# Reshaping a nanobody against a DUF3846 protein

The starting design is a nanobody that lies across helices and a strand of its target, a DUF3846 domain-containing protein from Streptomycetaceae.

Target: MTITPSALLITPEADVVPVDLPVGSGDRLTVMYAVIRCRSVDVVALTDRLDMWLDDEGLYTQPVNLVATALARRFGRTYQAYHGPVLLTGGADEEGETVPLSKDKVLALLASLMDL

Starting nanobody: QVQLVESGGGLVQAGGSLRLSCAASGSAFGFFLVGWYRQAPGKQRELVAVITRNGATFYADSVEGRSTISSDNAKNTVYLQLSSLKPEDTAVYYCNAFLVSPGRPGSFEIYWGQGTQVTVSS

The predicted pose of the binder on its target:
Amino acid sequence: MTITPSALLITPEADVVPVDLPVGSGDRLTVMYAVIRCRSVDVVALTDRLDMWLDDEGLYTQPVNLVATALARRFGRTYQAYHGPVLLTGGADEEGETVPLSKDKVLALLASLMDL
Amino acid sequence: QVQLVESGGGLVQAGGSLRLSCAASGSAFGFFLVGWYRQAPGKQRELVAVITRNGATFYADSVEGRSTISSDNAKNTVYLQLSSLKPEDTAVYYCNAFLVSPGRPGSFEIYWGQGTQVTVSS
């Protein structure tokens, strides 16, 4: 049995790190701040079922994340670079809560990264 | 430049096991992601397993519970152990590596091996 993480962190050093996000929104945000290493996050909807979270001020304070930028290009985000660690999650449900990545989505993301 | 060479394929009876190897030559690189794919005749290539530089592993449902991906960084080699093999596992198995190259800052390099045939007989 393989453990499927609820999120994937991609660092500017090109590491891919599985992250288990807590269920509660406050606890989840605390973990996001810790793994992205920021005080405020922004979100980029790559699709309606895939969100990329990053430092709200990363453009000015963080190095370019070349892997995340290349991945975003695969989803049509071709006009800007993204900075700092990024956290990939599922989209928002009807209540606005972050949906964890499904196993199929994790595998699809990994395949996309390996085909950049 | 890096070359990936797969080995360990062959003919095996159903229920048997094989260990596939993916060796990287000329590599001073740290592998970012290494994956195994397979392609059966007339089918699209599919992802089988992935290992990250930090040792996290991911498996497709088709092989989950019957496969283990691992790495030996000292040998620049990634392994895929397949067990309880079925005729449906018959395919060419390819390794694929995504690398961050220190000689080309800000670039990513993607390498594929030439494949190794696995044939599972009933």
């Amino acid at each position: 049995m393989t453990i499927t993480p609820s999120a994937l962190l991609i660092t500017p050093e090109a590491d891919v790190v599985p992250v288990d996000l807590p269920v509660g929104s406050g606890d989840r945000l605390t973990v996001m701040y810790a793994v992205i290493r920021c005080r405020s996050v922004d979100v980029v909807a790559l699709t309606d079922r895939l969100d990329m979270w990053l430092d709200d001020e990363g453009l000015y304070t963080q190095p370019v994340n070349l892997v995340a930028t290349a991945l975003a290009r695969r989803f049509g985000r071709t006009y800007q670079a993204y900075h700092g660690p990024v956290l990939l999650t599922g989209g928002a449900d009807e209540e606005g809560e972050t949906v964890p990545l499904s196993k199929d989505k994790v595998l699809a993301l990994l395949a996309s990264l390996m085909d950049l | 430049q890096v070359q990936l060479v797969e080995s360990g394929g062959g003919l095996v009876q159903a229920g048997g096991s094989l260990r596939l190897s993916c060796a990287a030559s000329g590599s001073a690189f740290g592998f970012f992601l290494v994956g195994w794919y397979r392609q059966a005749p007339g089918k699209q290539r599919e992802l089988v397993a992935v290992i990250t530089r930090n040792g996290a592993t991911f498996y497709a449902d088709s092989v989950e519970g019957r496969s283990t991906i691992s790495s030996d960084n000292a040998k620049n080699t990634v392994y895929l152990q397949l067990s309880s093999l079925k005729p449906e596992d018959t395919a060419v198995y390819y390794c694929n590596a995504f690398l961050v190259s220190p000689g080309r800052p800000g670039s990513f390099e993607i390498y594929w091996g030439q494949g190794t045939q696995v044939t599972v007989s009933s």

Numbering runs sequentially along each chain, without an antibody scheme. Every structure and binding effect here comes from a computer's assessment of the interface, not from measurement.

The binder's L33 (CDR1), V50 and F58 (CDR2) cover a hydrophobic patch around target L110 and M114. In CDR3, F98 and F108 reach target V67, while I110 rests on the target's tail. Binder R53 forms a salt bridge with target D15, as framework residues D61 and E64 do with target K103. Each trial mutates the template, meaning the best design so far.

## T to A at position 57, L to R at 99, V to L at 100

T57 in CDR2 and L99 in CDR3 make no steady contact, and V100 grazes target A14. Is predicted binding lower or higher after these mutations?

Higher, and this becomes the template. L100 packs against target E13 and A14, and binder F58 gains target P18. With A57 and R99 making no steady contact, leucine's longer reach is a plausible explanation, though it is not tested alone.

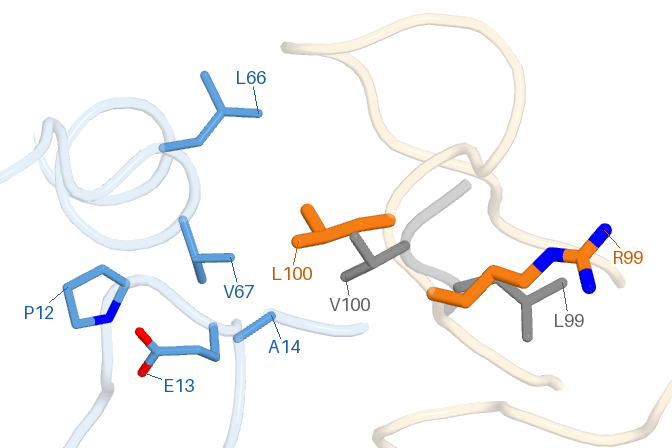
V to L at 100 and L to R at 99 near target E13 and A14, with old side chains gray, new ones orange and target residues blue. Each close-up shows one of several predicted models, with close polar atoms joined by dashes; the discussion ignores those that don't recur across predictions.

## L to R at position 33, V to D at 50, I to W at 110

All three original residues pack against target M114. How is modelled binding affected?

Very negatively. No reliable pose emerges, probably because two charges land on a hydrophobic patch, though the bulky tryptophan may contribute.

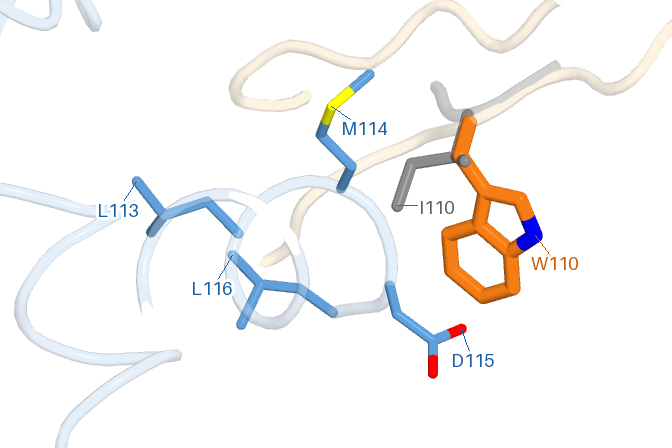
I to W at 110, overlaid on the template's pose beside target L113 to L116.

## A to I at position 56, P to G at 105

A56 in CDR2 rests on target P18; P105 in CDR3 has no steady partner. True or false: this pair strengthens predicted binding.

False; it gets much weaker. I56 keeps target P18, and G105 brushes target L66. Target V67 trades binder F98 for F32, and target V16 gains contacts. These shifts do not explain so large a drop.

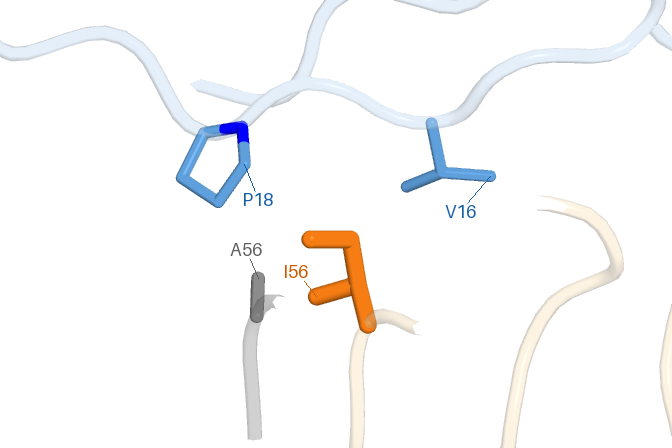
A to I at 56, beside target V16 and P18.

## L to K at position 33, I to F at 110

L33 sits against target V16, L113 and M114, and I110 against target M114 to L116. Do these mutations compromise binding?

Yes, severely, the prediction says, leaving no dependable pose. Burying lysine's charge is a likely cost, although phenylalanine may also fit poorly.

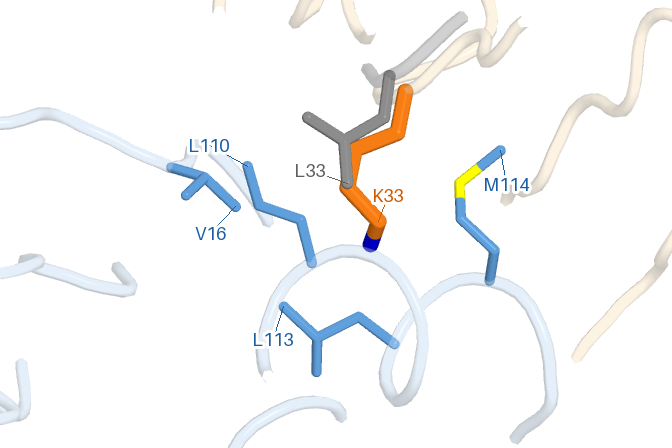
L to K at 33, among target V16, L110, L113 and M114.

## T to I at position 52, A to E at 56, G to D at 106

T52 in CDR2 grazes target V16, A56 meets target P18, and G106 in CDR3 brushes target L66. What is the expected outcome?

Probably diminished binding. I52 and E56 both contact target P18, which binder F58 loses. Neither new acid finds a charged partner, which may make them costly beside nonpolar residues.

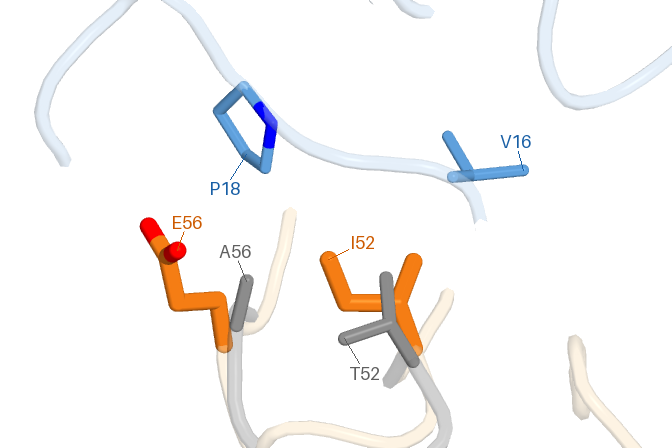
T to I at 52 and A to E at 56, near target V16 and P18.

## L to I at position 33, V to D at 34, V to I at 50, R to L at 53

L33 and V50 cover the hydrophobic patch, V34 skims target M114, and R53 pairs with target D15. Does predicted binding rise or fall?

It falls sharply, and the pose becomes uncertain. The lost salt bridge, the new acid and the altered packing shapes are all possible causes.

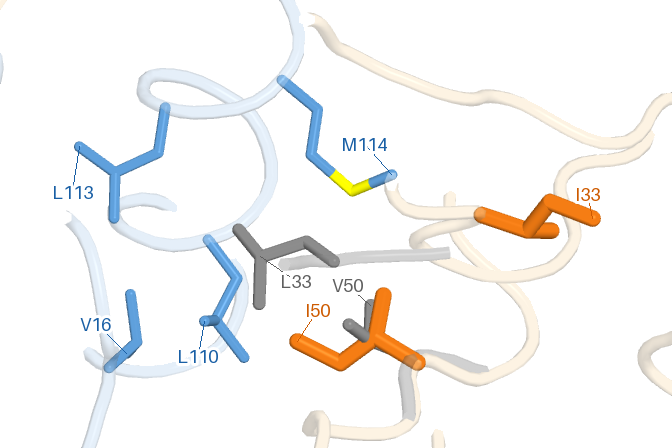
L to I at 33 and V to I at 50, overlaid on the template's pose near target L110 and M114.

## F to L at position 32, Y to H at 59, F to Y at 108

F32 touches target A14, Y59's backbone hydrogen-bonds to target K103, and F108 packs against target L66, A70 and L116. How does computed binding respond?

Negatively. L32 and H59 preserve their contacts. Y108 keeps target L116 and hydrogen-bonds to its backbone, but leaves target L66 and A70, perhaps a poor exchange.

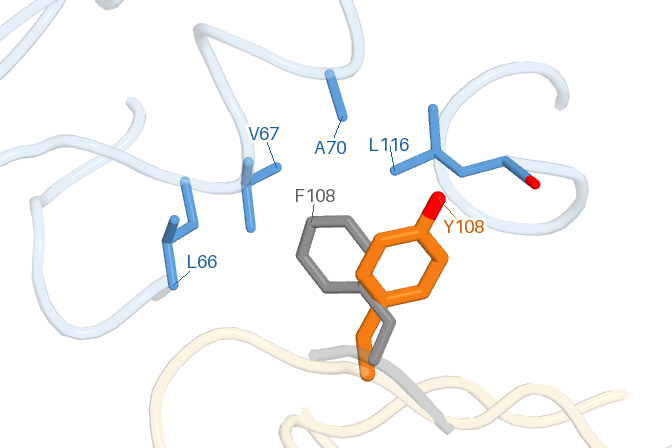
F to Y at 108, near target L66, V67, A70 and L116.

## V to H at position 34, R to D at 53, F to R at 58, I to D at 110

V34 skims target M114, R53 pairs with target D15, F58 covers target P5, P18, V106 and L110, and I110 holds the target's tail. True or false: predicted binding improves.

False; it weakens greatly, with no trustworthy pose. D53 would likely repel target D15, and two hydrophobic anchors become charged.

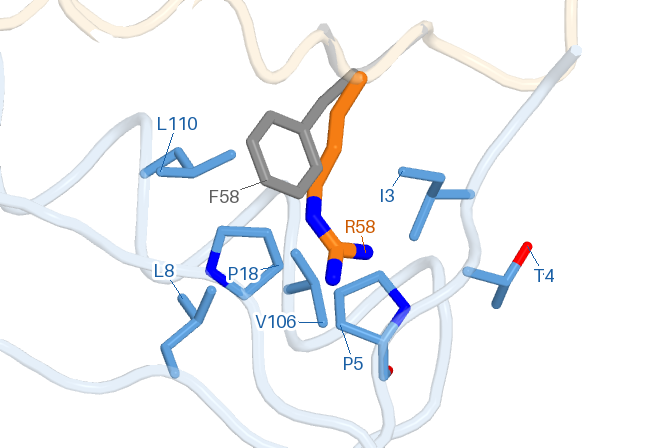
F to R at 58, overlaid on the template's pose near target P18, V106 and L110.

## R to Y at position 53, F to L at 58, N to P at 96

R53 and F58 hold the contacts just described, and N96 in CDR3 hydrogen-bonds to the backbone of target M114. Is modelled binding compromised?

Yes, badly; no pose is convincing. The set removes a charge, a broad ring and a hydrogen-bond donor, and any of these losses could matter.

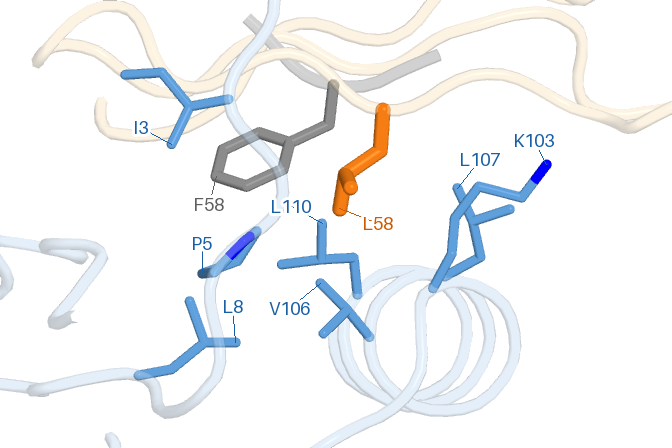
F to L at 58, near target L8, V106 and L110.

## F to Y at position 32, G to S at 106

F32 lies on target A14, and G106 brushes target L66. What outcome should we expect?

Probably unchanged binding, so the template stays. Both modest substitutions keep their contacts, although binder N96 loses its hydrogen bond.

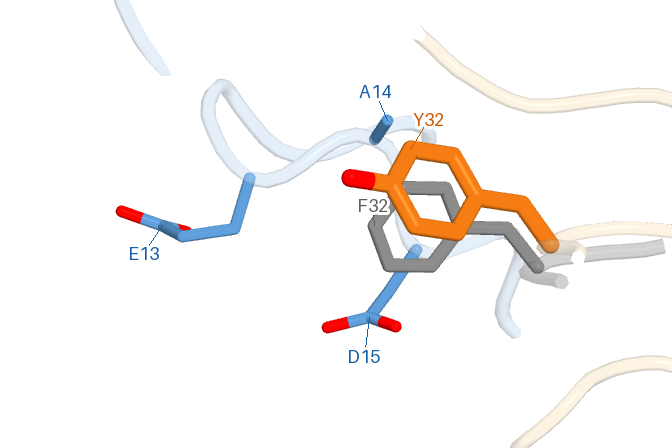
F to Y at 32, beside target E13, A14 and D15.

## A to I at position 56, F to P at 98

A56 touches target P18, while F98 spans target A14 and V67. Is predicted binding lower or higher afterward?

Higher, and both mutations enter the template. I56 covers target V17 and P18, and P98 meets target M114. Binder F32 picks up target V67, L100 shifts from target A14 to L66, and R53 bonds to the backbone of target E13. Removing the phenyl ring may let the loops resettle. Isoleucine at 56 fared poorly earlier, so context seems to matter.

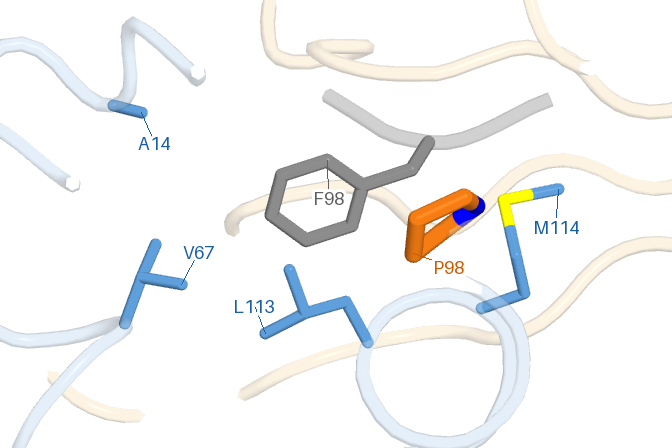
F to P at 98, among target A14, V67, L113 and M114.

## F to Y at position 32, N to D at 96

F32 now contacts target A14 and V67, and N96 packs against target M114. How is computed binding affected?

It isn't, really, and the template stands. Y32 adds a hydrogen bond to the backbone of target L113, but D96 only grazes target M114, and binder F108 loses target L66 and V67. Gains and losses may cancel.

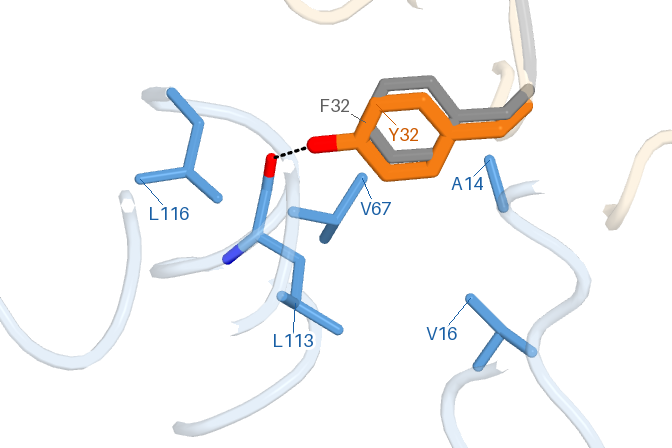
F to Y at 32, near target A14, V67 and L113.

## F to Y at position 32, R to K at 53, N to S at 54, P to R at 98

F32 touches target A14 and V67, R53 holds target E13 and D15, N54 skims target D15, and P98 meets target M114. True or false: these mutations strengthen predicted binding.

False; it gets far weaker. Y32, S54 and R98 all add hydrogen bonds, but K53 makes no salt bridge. That loss, or arginine's bulk and charge against target M114 and L116, may outweigh them.

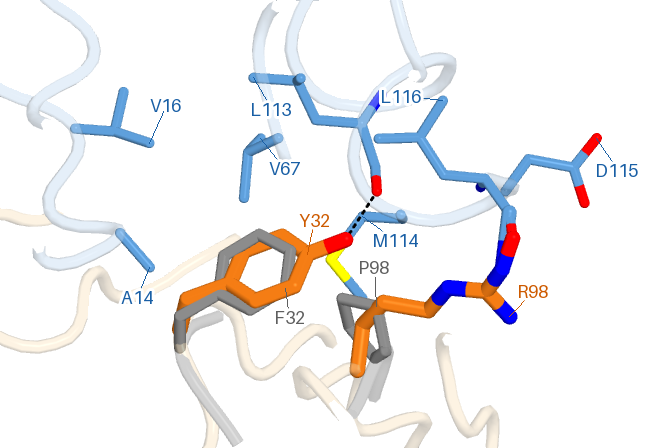
F to Y at 32 and P to R at 98, near target V67, M114 and L116.

## R to K at position 53, P to G at 105, F to I at 108, E to D at 109

R53 holds target E13 and D15, F108 covers target L66, V67, A70 and L116, and P105 and E109 lack steady partners. Does this set compromise predicted binding?

It doesn't; it strengthens it, and all four carry forward. K53 keeps both partners, salt bridge included. I108 retains target V67 and L116, G105 brushes target L66, and D109 stays free. Binder L33, Y37 and L47 gain target L110, M114 and L107, respectively, suggesting that a slimmer CDR3 lets the core seat better.

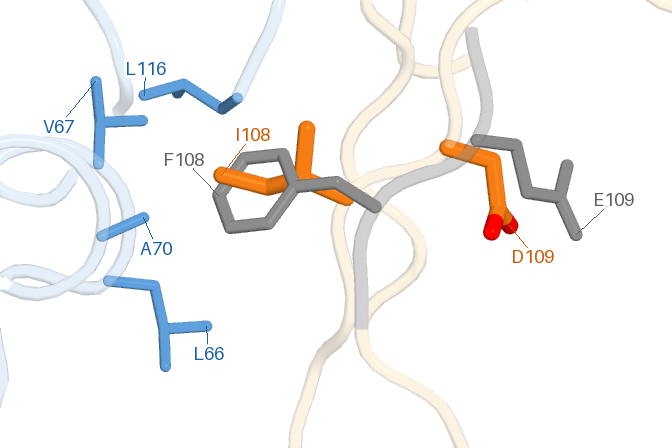
F to I at 108 and E to D at 109, near target V67 and L116.

## L to W at position 33, G to Q at 105, G to Y at 106

L33 nestles among target V16, L110, L113 and M114, and both glycines skim target L66. What is the expected result?

Probably much diminished binding. W33 trades target L110 for V67, Q105 has no steady contact, and Y106 spreads over target V64, L66, T69 and A81. Binder I56 and I108 each lose a partner, so the added bulk may disturb the fit.

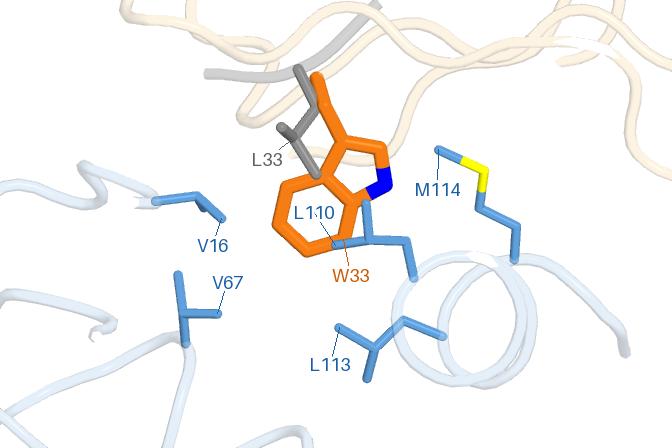
L to W at 33, among target V16, V67, L110, L113 and M114.

## G to K at position 35, V to Y at 50

G35 in CDR1 grazes target M114, and V50 packs against target L110 and M114. Is modelled binding lower or higher?

Lower, and the binder adopts a different pose. K35 pairs with target D15, while Y50 lands on target E13, A14 and V67. The original seat probably lacks room for these larger residues.

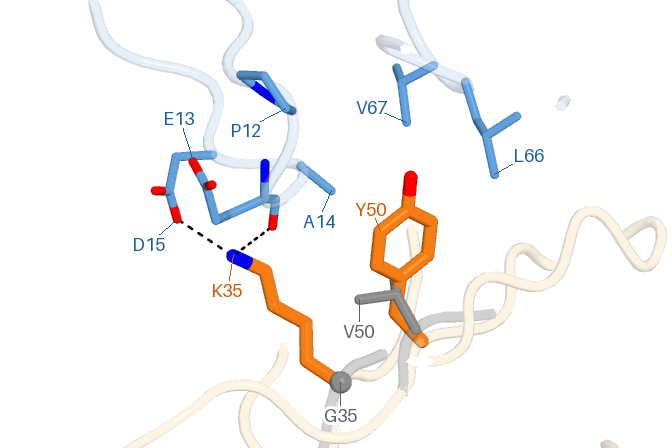
V to Y at 50 and G to K at 35, near target E13 to D15, with the old binder overlaid on the new pose.

## K to H at position 53, N to Y at 54, G to F at 106

K53 holds target E13 and D15, N54 skims target D15, and G106 brushes target L66. How is predicted binding affected?

Negatively. F106 packs against target L66, and H53 and Y54 both hydrogen-bond to target D15. These contacts may not repay the lost salt bridge and the lost bond to target E13.

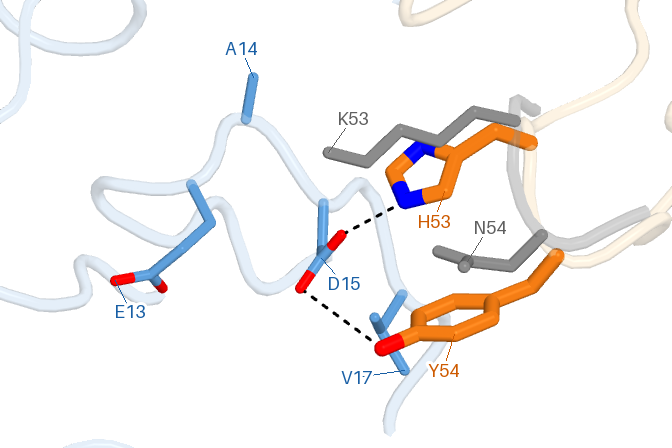
K to H at 53 and N to Y at 54, around target D15.

## P to Y at position 98, G to F at 106

P98 rests on target M114, and G106 skims target L66. True or false: these two rings strengthen computed binding.

False; it weakens greatly. Y98 hydrogen-bonds to the target backbone from L113 to L116, and F106 reaches target V64, L66 and A81. Yet binder I108 loses target V67 and L116, perhaps crowded out.

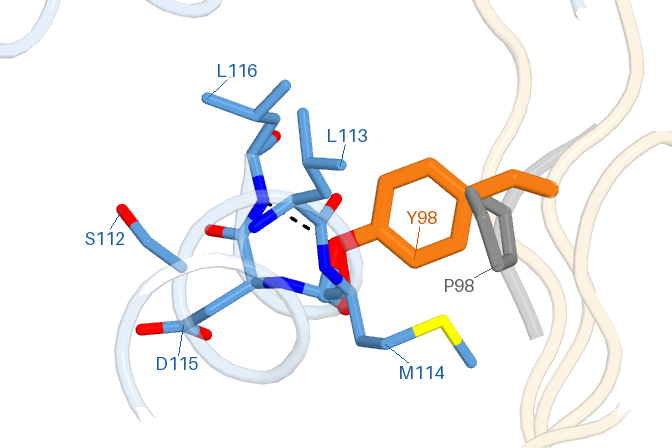
P to Y at 98, beside target S112 to L116.

## What this target wants

The best design is the template that gained K53 and I108. It is predicted to bind far better than the start, with a confidently modelled interface, and also carries I56, A57, P98, R99, L100, G105 and D109.

Final nanobody: QVQLVESGGGLVQAGGSLRLSCAASGSAFGFFLVGWYRQAPGKQRELVAVITKNGIAFYADSVEGRSTISSDNAKNTVYLQLSSLKPEDTAVYYCNAPRLSPGRGGSIDIYWGQGTQVTVSS

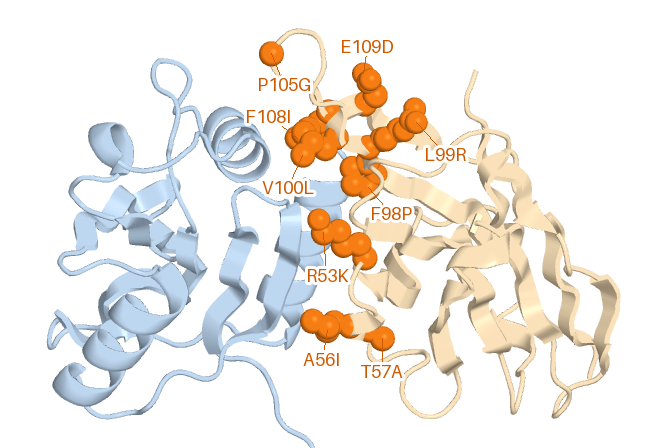
The final complex, with the target pale blue, the binder pale orange and mutated side chains as orange spheres.

The predictions favor a hydrophobic core: binder L33 and V50 on target L110 and M114, the broad F58 ring on target P18, V106 and L110, and I110 on the target's tail. Around it, they favor isoleucine at 56 on target V17 and P18, and either F or Y at 32. In CDR3 they prefer compact P98 on target M114, L100 on target L66, I108 on target V67 and L116, and a small residue at 106.

At the edges, they favor K or R at binder position 53, paired with target D15. The framework salt bridges to target K103 remain, though no trial tests them.

Because the mutations come in groups, individual credit is uncertain. Still, the predictions argue against charges in the hydrophobic core, extra bulk at binder positions 33, 50 and 106, and gaining hydrogen bonds at the expense of established packing or the salt bridge to target D15.